An antibody Fv against a Phycisphaerae VOC family protein

The target was a VOC (vicinal oxygen chelate) family protein from Phycisphaerae, possibly one domain of it. The site consisted largely of loops, bordered by strands and a helix.

Target sequence: MKCTHIALQVRDIDRTIAFYERYCGMRVIHERKDAFRVVWLGWGEDPPRFALVLLGKDYQENRPPEYQHIGLAVDSRAEVDEIAARARSHGLEVIWPPQDAGPIVGYFCGLRDPDGNMIEFSYGQRLG

Starting Fv: VH: QVQLQQSGPELVRPGASVKMSCKASGYISAGSTAHWVKQRPGQALEWIGMIFPAKDVVTLNQKFRGKATLNVDKSSNTAYMQLSSLTSEDSAVYYCARKYDHTDYWGQGTTLTVSS VL: DIQMTQSPASLSASVGETVTITCRASENIENALTWYQQKQGKSPQLLVYNANNLAEGVPSRFSGSGSGTQFSLKINSLQPEDFGGYFCQHNYSALHTFGGGTKLEVK

Predicted complex (target, then binder):
């Protein structure tokens, strides 16, 4: 069993695309325009192994709860630091500044996307 | 709409320990961090440290290592700070705060008096 | 550790005047600077985040500016409720250091 996608309903699909392109290295890999716009973001693998799906339907107030977040693995401590620096250069608050939290959590930082979803970027996190 | 209720004032002797609480109620945004701040009478604010409840990570100001211990009880949304080996230098008001996007919330403060 | 030097430590002004408080970081903190107001006997309240963004509910007579190592808080046309303490704090790294504070007093 593998996780193939997560779907998010978002306030502004183009703003969300820009966030995940800029900080997560994702790109649009598929798009549909029927009753509302749907966009698939991926890392350019062929075939794709995972997609973040964005739904351009009218967003109602939805406040992500305190403990909710999505974790992305990065390849180095330097990449964690670079993501934080890039966020600051674009005026985005770095909610979780880069920090070493030991072998289980690893070296990590965190940003909020345009809809308030918390995105963690970690190096060396042990998942099992 | 978030409220932070801190525990009441403490009067303690030198060498003792004290544990303060800060209970959060209302909506708490994703990734919110919990902070503790010291202020002696007429003095500047001094950052003690923070906890990332979603990550169970604590970061302390180096000055407070060995002095302060920070914890969170997730089931009650209550942050705790323990101060050990108390001296008169520890007499202060201690604030807790929750950091949010575009705003933050502060507790009312807990007064600690360390007296012979 | 990044140190924050705030000036002046004390400032006297009249209602209707414009004042500026400054904060200097010992190293580049980009825009990771926060301003707080603290009335006597009360907890701090957020005024400005990311150097120049007003917090929700803060009057437009407050403005923050600066980046890198030099930052300012400007209060136009002082009101009676503006007198009190002001503090800067950085959140550039995991350590969040405060400046020494400024007391703004009525002349």
């Amino acid at each position: 069993m593998k996780c193939t996608h997560i779907a998010l309903q978002v306030r502004d699909i183009d703003r969300t695309i820009a966030f995940y392109e800029r900080y997560c290295g994702m790109r649009v890999i598929h798009e549909r325009k029927d009753a509302f716009r749907v966009v698939w973001l991926g890392w350019g693998e062929d075939p794709p192994r995972f997609a973040l799906v964005l739904l351009g339907k009218d967003y109602q107030e939805n406040r992500p709860p305190e403990y909710q977040h999505i974790g992305l693995a990065v390849d180095s401590r330097a990449e964690v630091d670079e993501i934080a620096a890039r966020a600051r250069s674009h005026g985005l608050e770095v909610i979780w500044p880069p920090q070493d939290a030991g072998p289980i959590v690893g070296y990590f930082c965190g940003l909020r996307d345009p809809d308030g979803n918390m995105i963690e970027f970690s190096y060396g996190q042990r998942l099992g | 709409q978030v409220q932070l209720q801190q525990s009441g004032p403490e009067l303690v002797r030198p060498g003792a320990s004290v544990k303060m609480s800060c209970k959060a109620s209302g909506y708490i945004s994703a990734g919110s961090t919990a902070h503790w701040v010291k202020q002696r009478p007429g003095q500047a604010l001094e950052w003690i440290g923070m906890i990332f409840p979603a990550k169970d990570v604590v970061t302390l100001n180096q000055k407070f290592r060995g002095k302060a211990t920070l914890n969170v009880d997730k089931s009650s949304n209550t942050a705790y700070m323990q101060l050990s080996s108390l001296t008169s230098e520890d007499s202060a008001v201690y604030y807790c705060a929750r950091k949010y996007d575009h705003t933050d919330y502060w507790g009312q403060g807990t007064t600690l008096t360390v007296s012979s | 550790d990044i140190q924050m030097t705030q000036s002046p430590a004390s400032l006297s002004a009249s209602v209707g005047e414009t004042v500026t408080i400054t904060c200097r970081a010992s190293e580049n903190i980009e825009n990771a600077l926060t301003w707080y107001q603290q009335k006597q006997g009360k907890s701090p309240q957020l005024l400005v985040y990311n150097a120049n963004n007003l917090a929700e509910g803060v009057p437009s007579r407050f403005s923050g500016s600066g980046s890198g190592t030099q930052f300012s808080l400007k209060i136009n046309s002082l009101q009676p409720e503006d007198f009190g303490g002001y503090f800067c704090q950085h959140n550039y790294s995991a350590l969040h250091t405060f400046g020494g504070g400024t007391k703004l007093e009525v002349k």

Numbering is sequential along each chain, not an antibody scheme. At the start, VH lay against the target's R63–Y67 loop, W96, F108, R112 and E120, while VL reached target R88 and Q99. All structures and outcomes here came from a model's predictions, and none was measured in the lab. Each variant was built on the current lead and compared with it, beginning with the starting Fv.

VH G31→Q changed a CDR-H1 glycine whose backbone hydrogen-bonded to target W96 and the backbone of target E66. The mutation was predicted to impair binding severely. The model could no longer place the Fv reliably, perhaps because this close backbone approach left no room for a side chain.

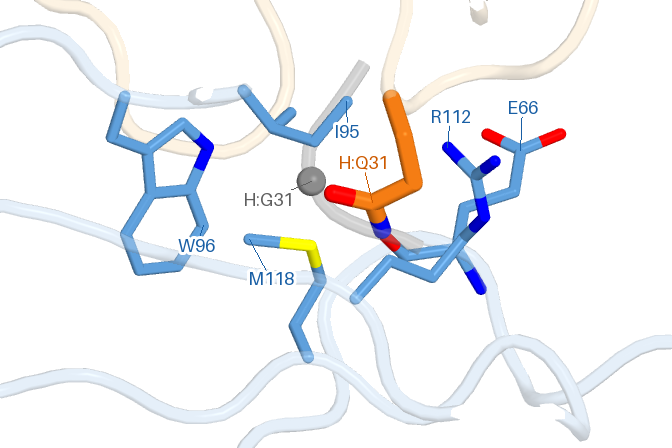
VH G31→Q with target E66, W96 and R112, showing the old side chain in gray, the new in orange and target residues in blue. Throughout, dashed lines are the polar contacts of just the one model drawn; the description keeps to bonds found in a majority of the models.

VH T33→R replaced a threonine that only brushed target W96. This variant was expected to be a much weaker binder. Its placement was uncertain, and a long, charged arginine may have been hard to fit beside the tryptophan.

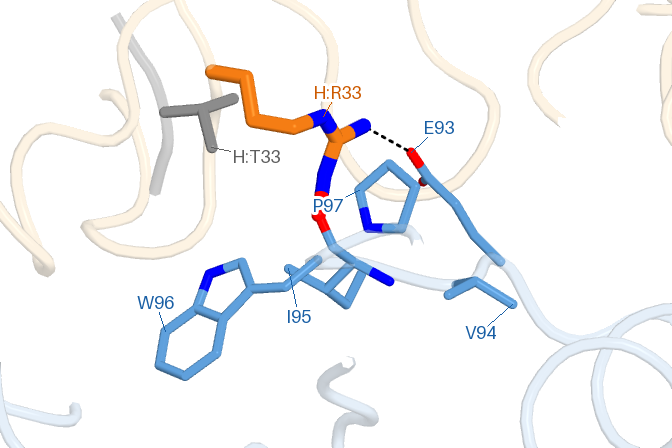
VH T33→R with target E93, I95, W96 and P97.

In CDR-H3, VH Y100→N shortened a residue that grazed target R112. Predicted affinity rose, and the variant became the current lead. The asparagine made only faint contact with target E93 and R112, which did not explain the gain. Removing the ring may have let the loop settle more comfortably.

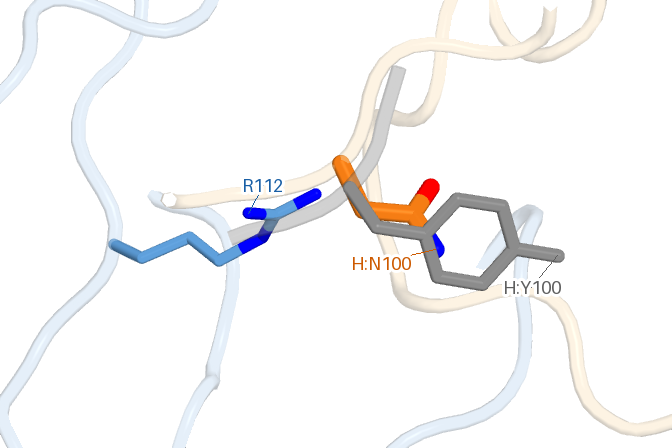
VH Y100→N with target R112.

VH S32→I was paired with VL N50→G. The serine had lightly touched target E66 and R112, and the asparagine target G91, L92 and E93. The modelled interaction got far weaker. No dependable complex emerged, and either hydrophobic bulk beside charged residues or a looser CDR-L2 could have been responsible.

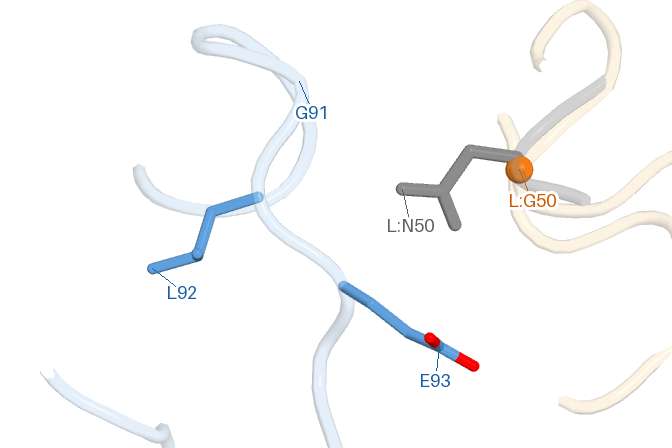
VL N50→G, with the variant laid onto the earlier pose, beside target G91, L92 and E93.

VH R98→L altered the CDR-H3 arginine that formed a salt bridge with target E66. The variant was predicted to bind much worse. It had no well-defined pose, and since leucine cannot pair with a carboxylate, the missing positive charge was the likely cause.

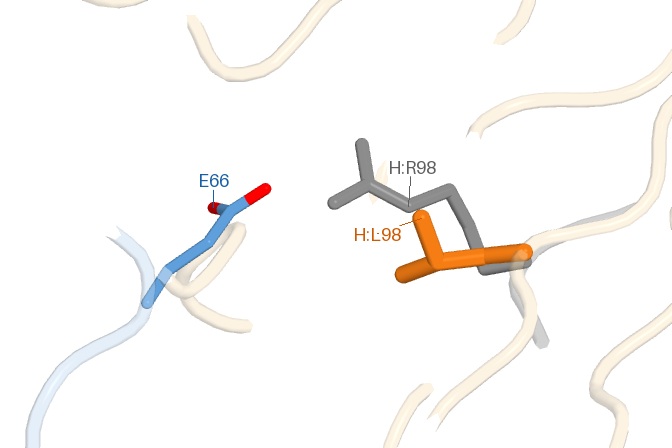
VH R98→L, with the variant laid onto the earlier pose, beside target E66.

VH F52→Y added a hydroxyl to a CDR-H2 ring resting against target W96, Q99 and F108. Predicted affinity was essentially unchanged, so phenylalanine stayed. Tyrosine kept all three contacts and hydrogen-bonded to target Q99, but that bond may only have repaid the cost of taking the hydroxyl out of water.

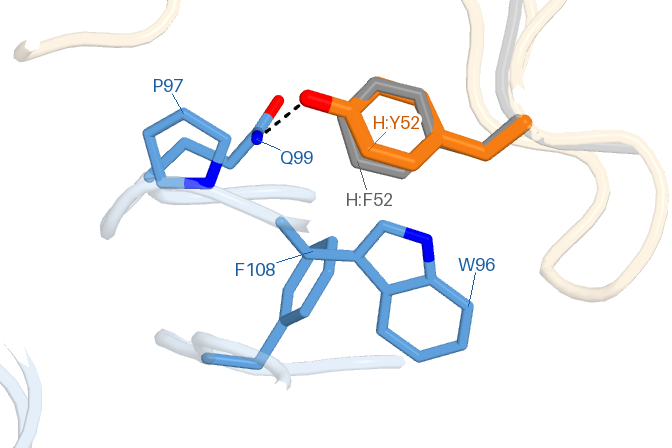
VH F52→Y with target W96, Q99 and F108.

VH G31→V and VH T59→K changed the glycine bonded to target E66 and W96 and a threonine hydrogen-bonded to target Q99. Together they were predicted to impair binding greatly. The model found no convincing arrangement. Crowding at VH position 31 would fit the glutamine result, though the lysine could also have contributed.

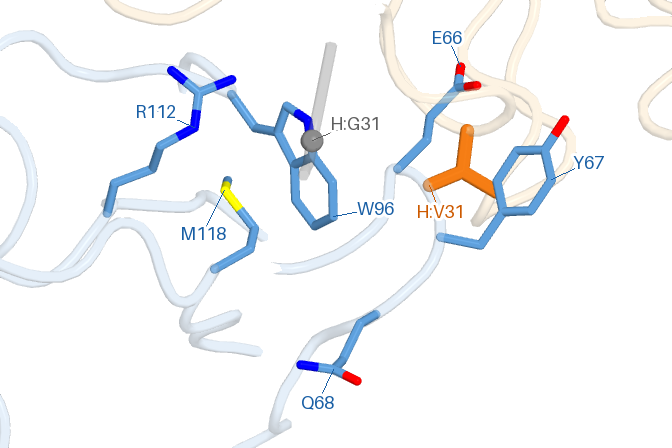
VH G31→V, with the variant laid onto the earlier pose, among target E66, W96 and R112.

VH A30→S came with VH T103→I. The alanine had packed against target P64 and hydrogen-bonded through its backbone to target R112, while the threonine had no consistent target contact. Predicted affinity fell sharply. Serine kept the R112 bond and added one to the backbone of target Q68, but left P64, and isoleucine found no steady partner. VH K99 and H102 gained contacts with target E93, whereas VH I28, S29 and V57 lost interactions with target E66, R112 and V105, respectively. CDR-H1 may have shifted unfavorably, but the two mutations could not be judged separately.

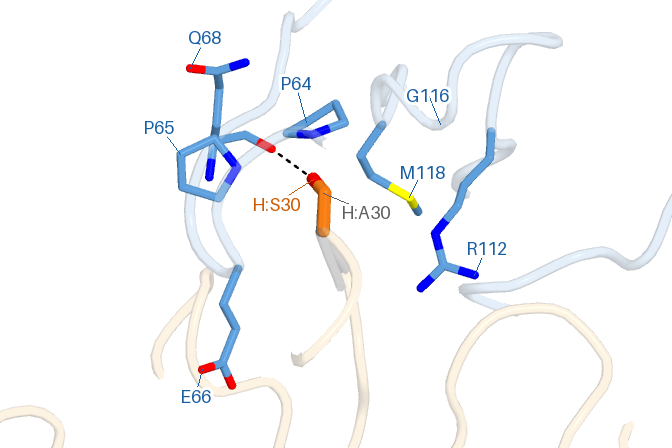
VH A30→S with target P64, Q68 and R112.

VH A54→D put an acid in place of a CDR-H2 alanine tucked against target Y67 and W96. A weaker binder was expected. Aspartate retained both contacts and hydrogen-bonded to target H69, but VH K55 lost its packing against target E120 and VH V57 its contact with target V105. A carboxylate probably suited this aromatic surface less well than a small methyl group.

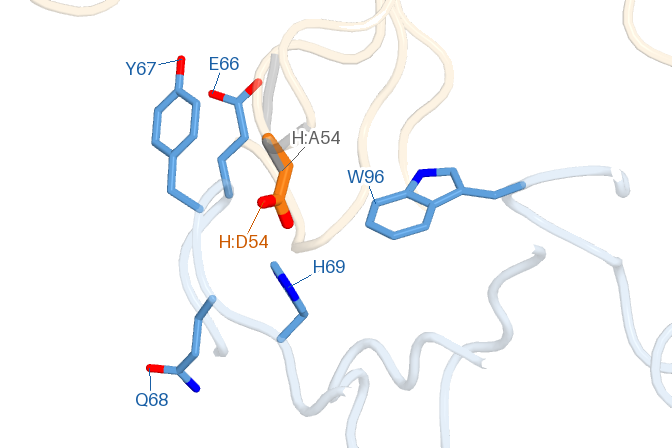
VH A54→D with target Y67, H69 and W96.

VH F52→M and VH R98→K replaced the ring on target W96, Q99 and F108 and the arginine paired with target E66. The modelled interaction got stronger, making this the current lead. Methionine still packed against target W96 and F108, lysine preserved the salt bridge, and VH K55 gained contact with target H69. The hydrogen bonds from VH I28 to target E66 and VH T59 to target Q99 disappeared, as did the VH V57 contact with target V105. More flexible side chains with the same hydrophobic or charged character may have fitted better, although neither mutation could be credited alone.

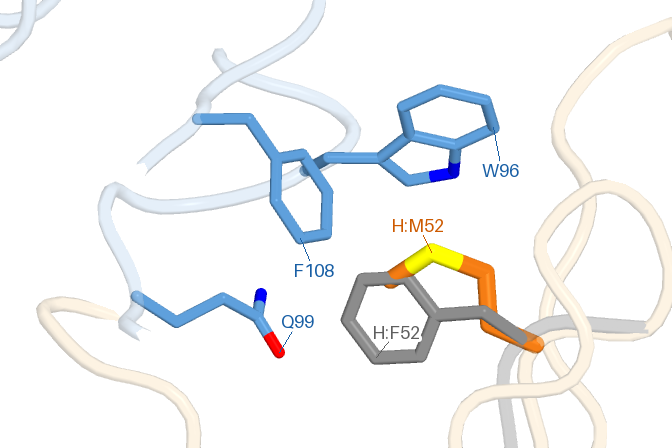
VH F52→M with target W96, Q99 and F108.

VL N31→E was combined with VL S93→M. The asparagine had lain against target R88 and hydrogen-bonded to its backbone, while the serine skimmed target P97 and P98. This pair was predicted to bind far worse. Glutamate made no lasting contact despite its opposite charge to R88, and methionine reached target D100 and P103. VL E30 also came off target R88, and VH D101 lost a salt bridge with target R112. VL seemed to have slipped from its hold on R88, through either mutation or both.

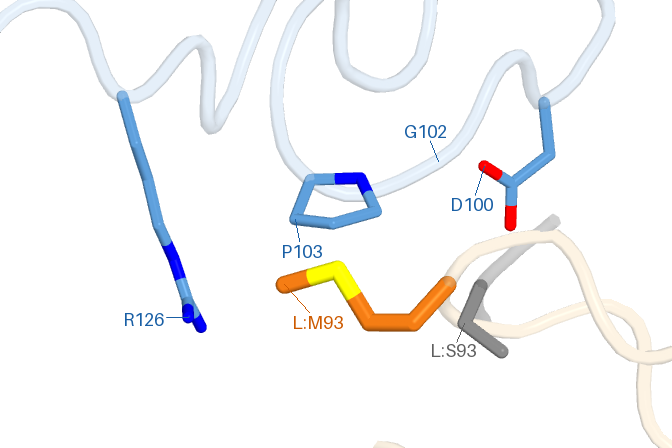
VL S93→M, with the old binder laid onto the new pose, near target D100 and P103.

VH A30→S was next joined by VH A54→P, changing the alanine at target P64 and R112 and the one against target Y67 and W96. Predicted affinity fell steeply. Both new residues kept those contacts, and serine again bonded to the backbone of target Q68, while VH K55 lost target H69. The contacts hardly explained so large a drop. Serine was a suspect, having featured in both poor A30 variants, but proline could also have strained CDR-H2.

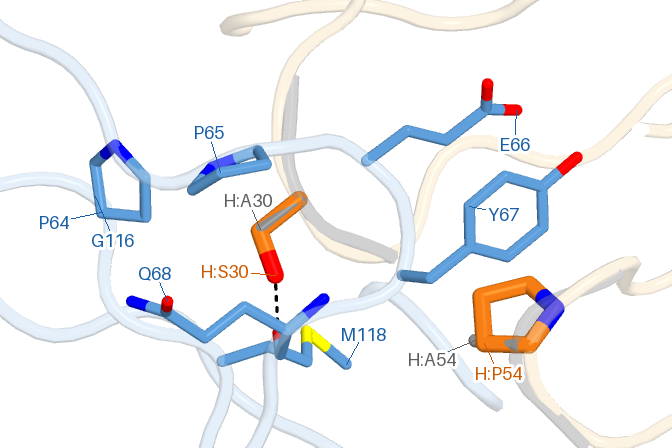
VH A30→S and A54→P with target P64, Y67 and Q68.

VH G31→P again replaced the glycine whose backbone held target E66 and W96. The result was expected to be a far weaker binder. Proline touched target M118 but made neither hydrogen bond, and VH I28, VH K55 and VL E30 lost packing against target E66, H69 and R88, respectively. Proline lacks a backbone NH, but glutamine and valine had also fared badly, suggesting a broader need for glycine's small size or backbone freedom.

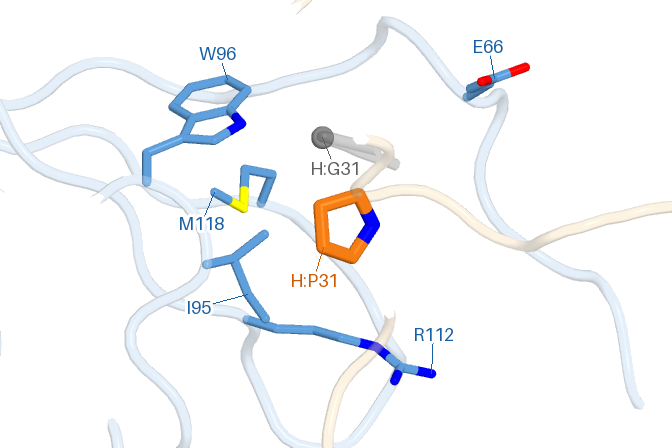
VH G31→P with target E66, W96 and M118.

VL S93→R lengthened the CDR-L3 serine at the edge of target P97 and P98. The variant was predicted to bind about as well as the current lead and was not kept. Arginine formed a salt bridge with target D81 and packed against target P98, but sat near the positive target R88, so attraction and repulsion may have cancelled.

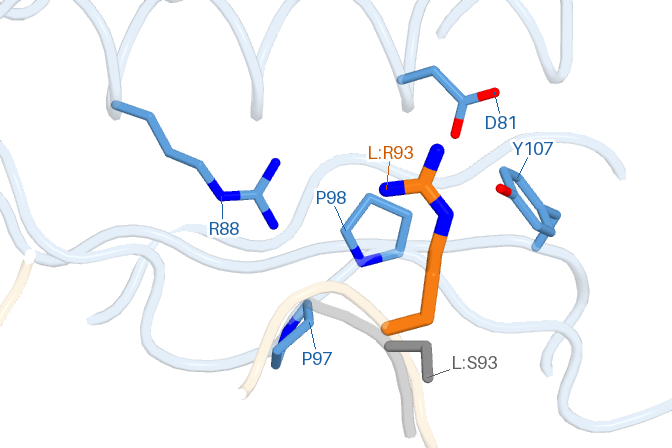
VL S93→R with target D81, R88 and P98.

The best design overall carried VH F52→M, R98→K and Y100→N, with VL unchanged. It had a confidently modelled interface and was predicted to bind far better than the starting Fv.

Final Fv: VH: QVQLQQSGPELVRPGASVKMSCKASGYISAGSTAHWVKQRPGQALEWIGMIMPAKDVVTLNQKFRGKATLNVDKSSNTAYMQLSSLTSEDSAVYYCAKKNDHTDYWGQGTTLTVSS VL: DIQMTQSPASLSASVGETVTITCRASENIENALTWYQQKQGKSPQLLVYNANNLAEGVPSRFSGSGSGTQFSLKINSLQPEDFGGYFCQHNYSALHTFGGGTKLEVK

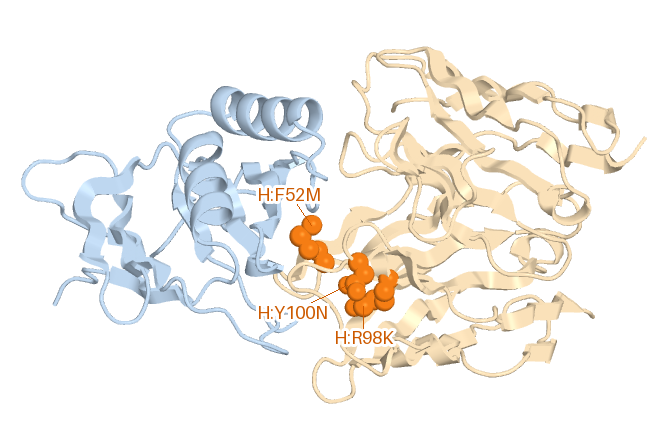
The whole final complex, with the target in pale blue, the binder in pale orange and side chains differing from the start as orange spheres.

The predictions favored glycine at VH 31, bonding through its backbone to target E66 and W96, and a positive side chain at VH 98 to pair with E66. They favored hydrophobic packing from VH 52 on target W96 and F108, alanines at VH 30 and 54 against target P64 and Y67, and asparagine over tyrosine at VH 100. Salt bridges from VH K55 to target E120 and VH D101 to target R112 supported the modelled interface, while VL E30, N31, A32 and Y92 gathered around target R88. The changes to avoid were any side chain at VH 31, arginine at VH 33, an acid at VH 54 and loss of the charge at VH 98. Serine at VH 30 and glutamate at VL 31 were doubtful, though neither was tested alone. An extra hydrogen bond or salt bridge did not by itself raise predicted affinity.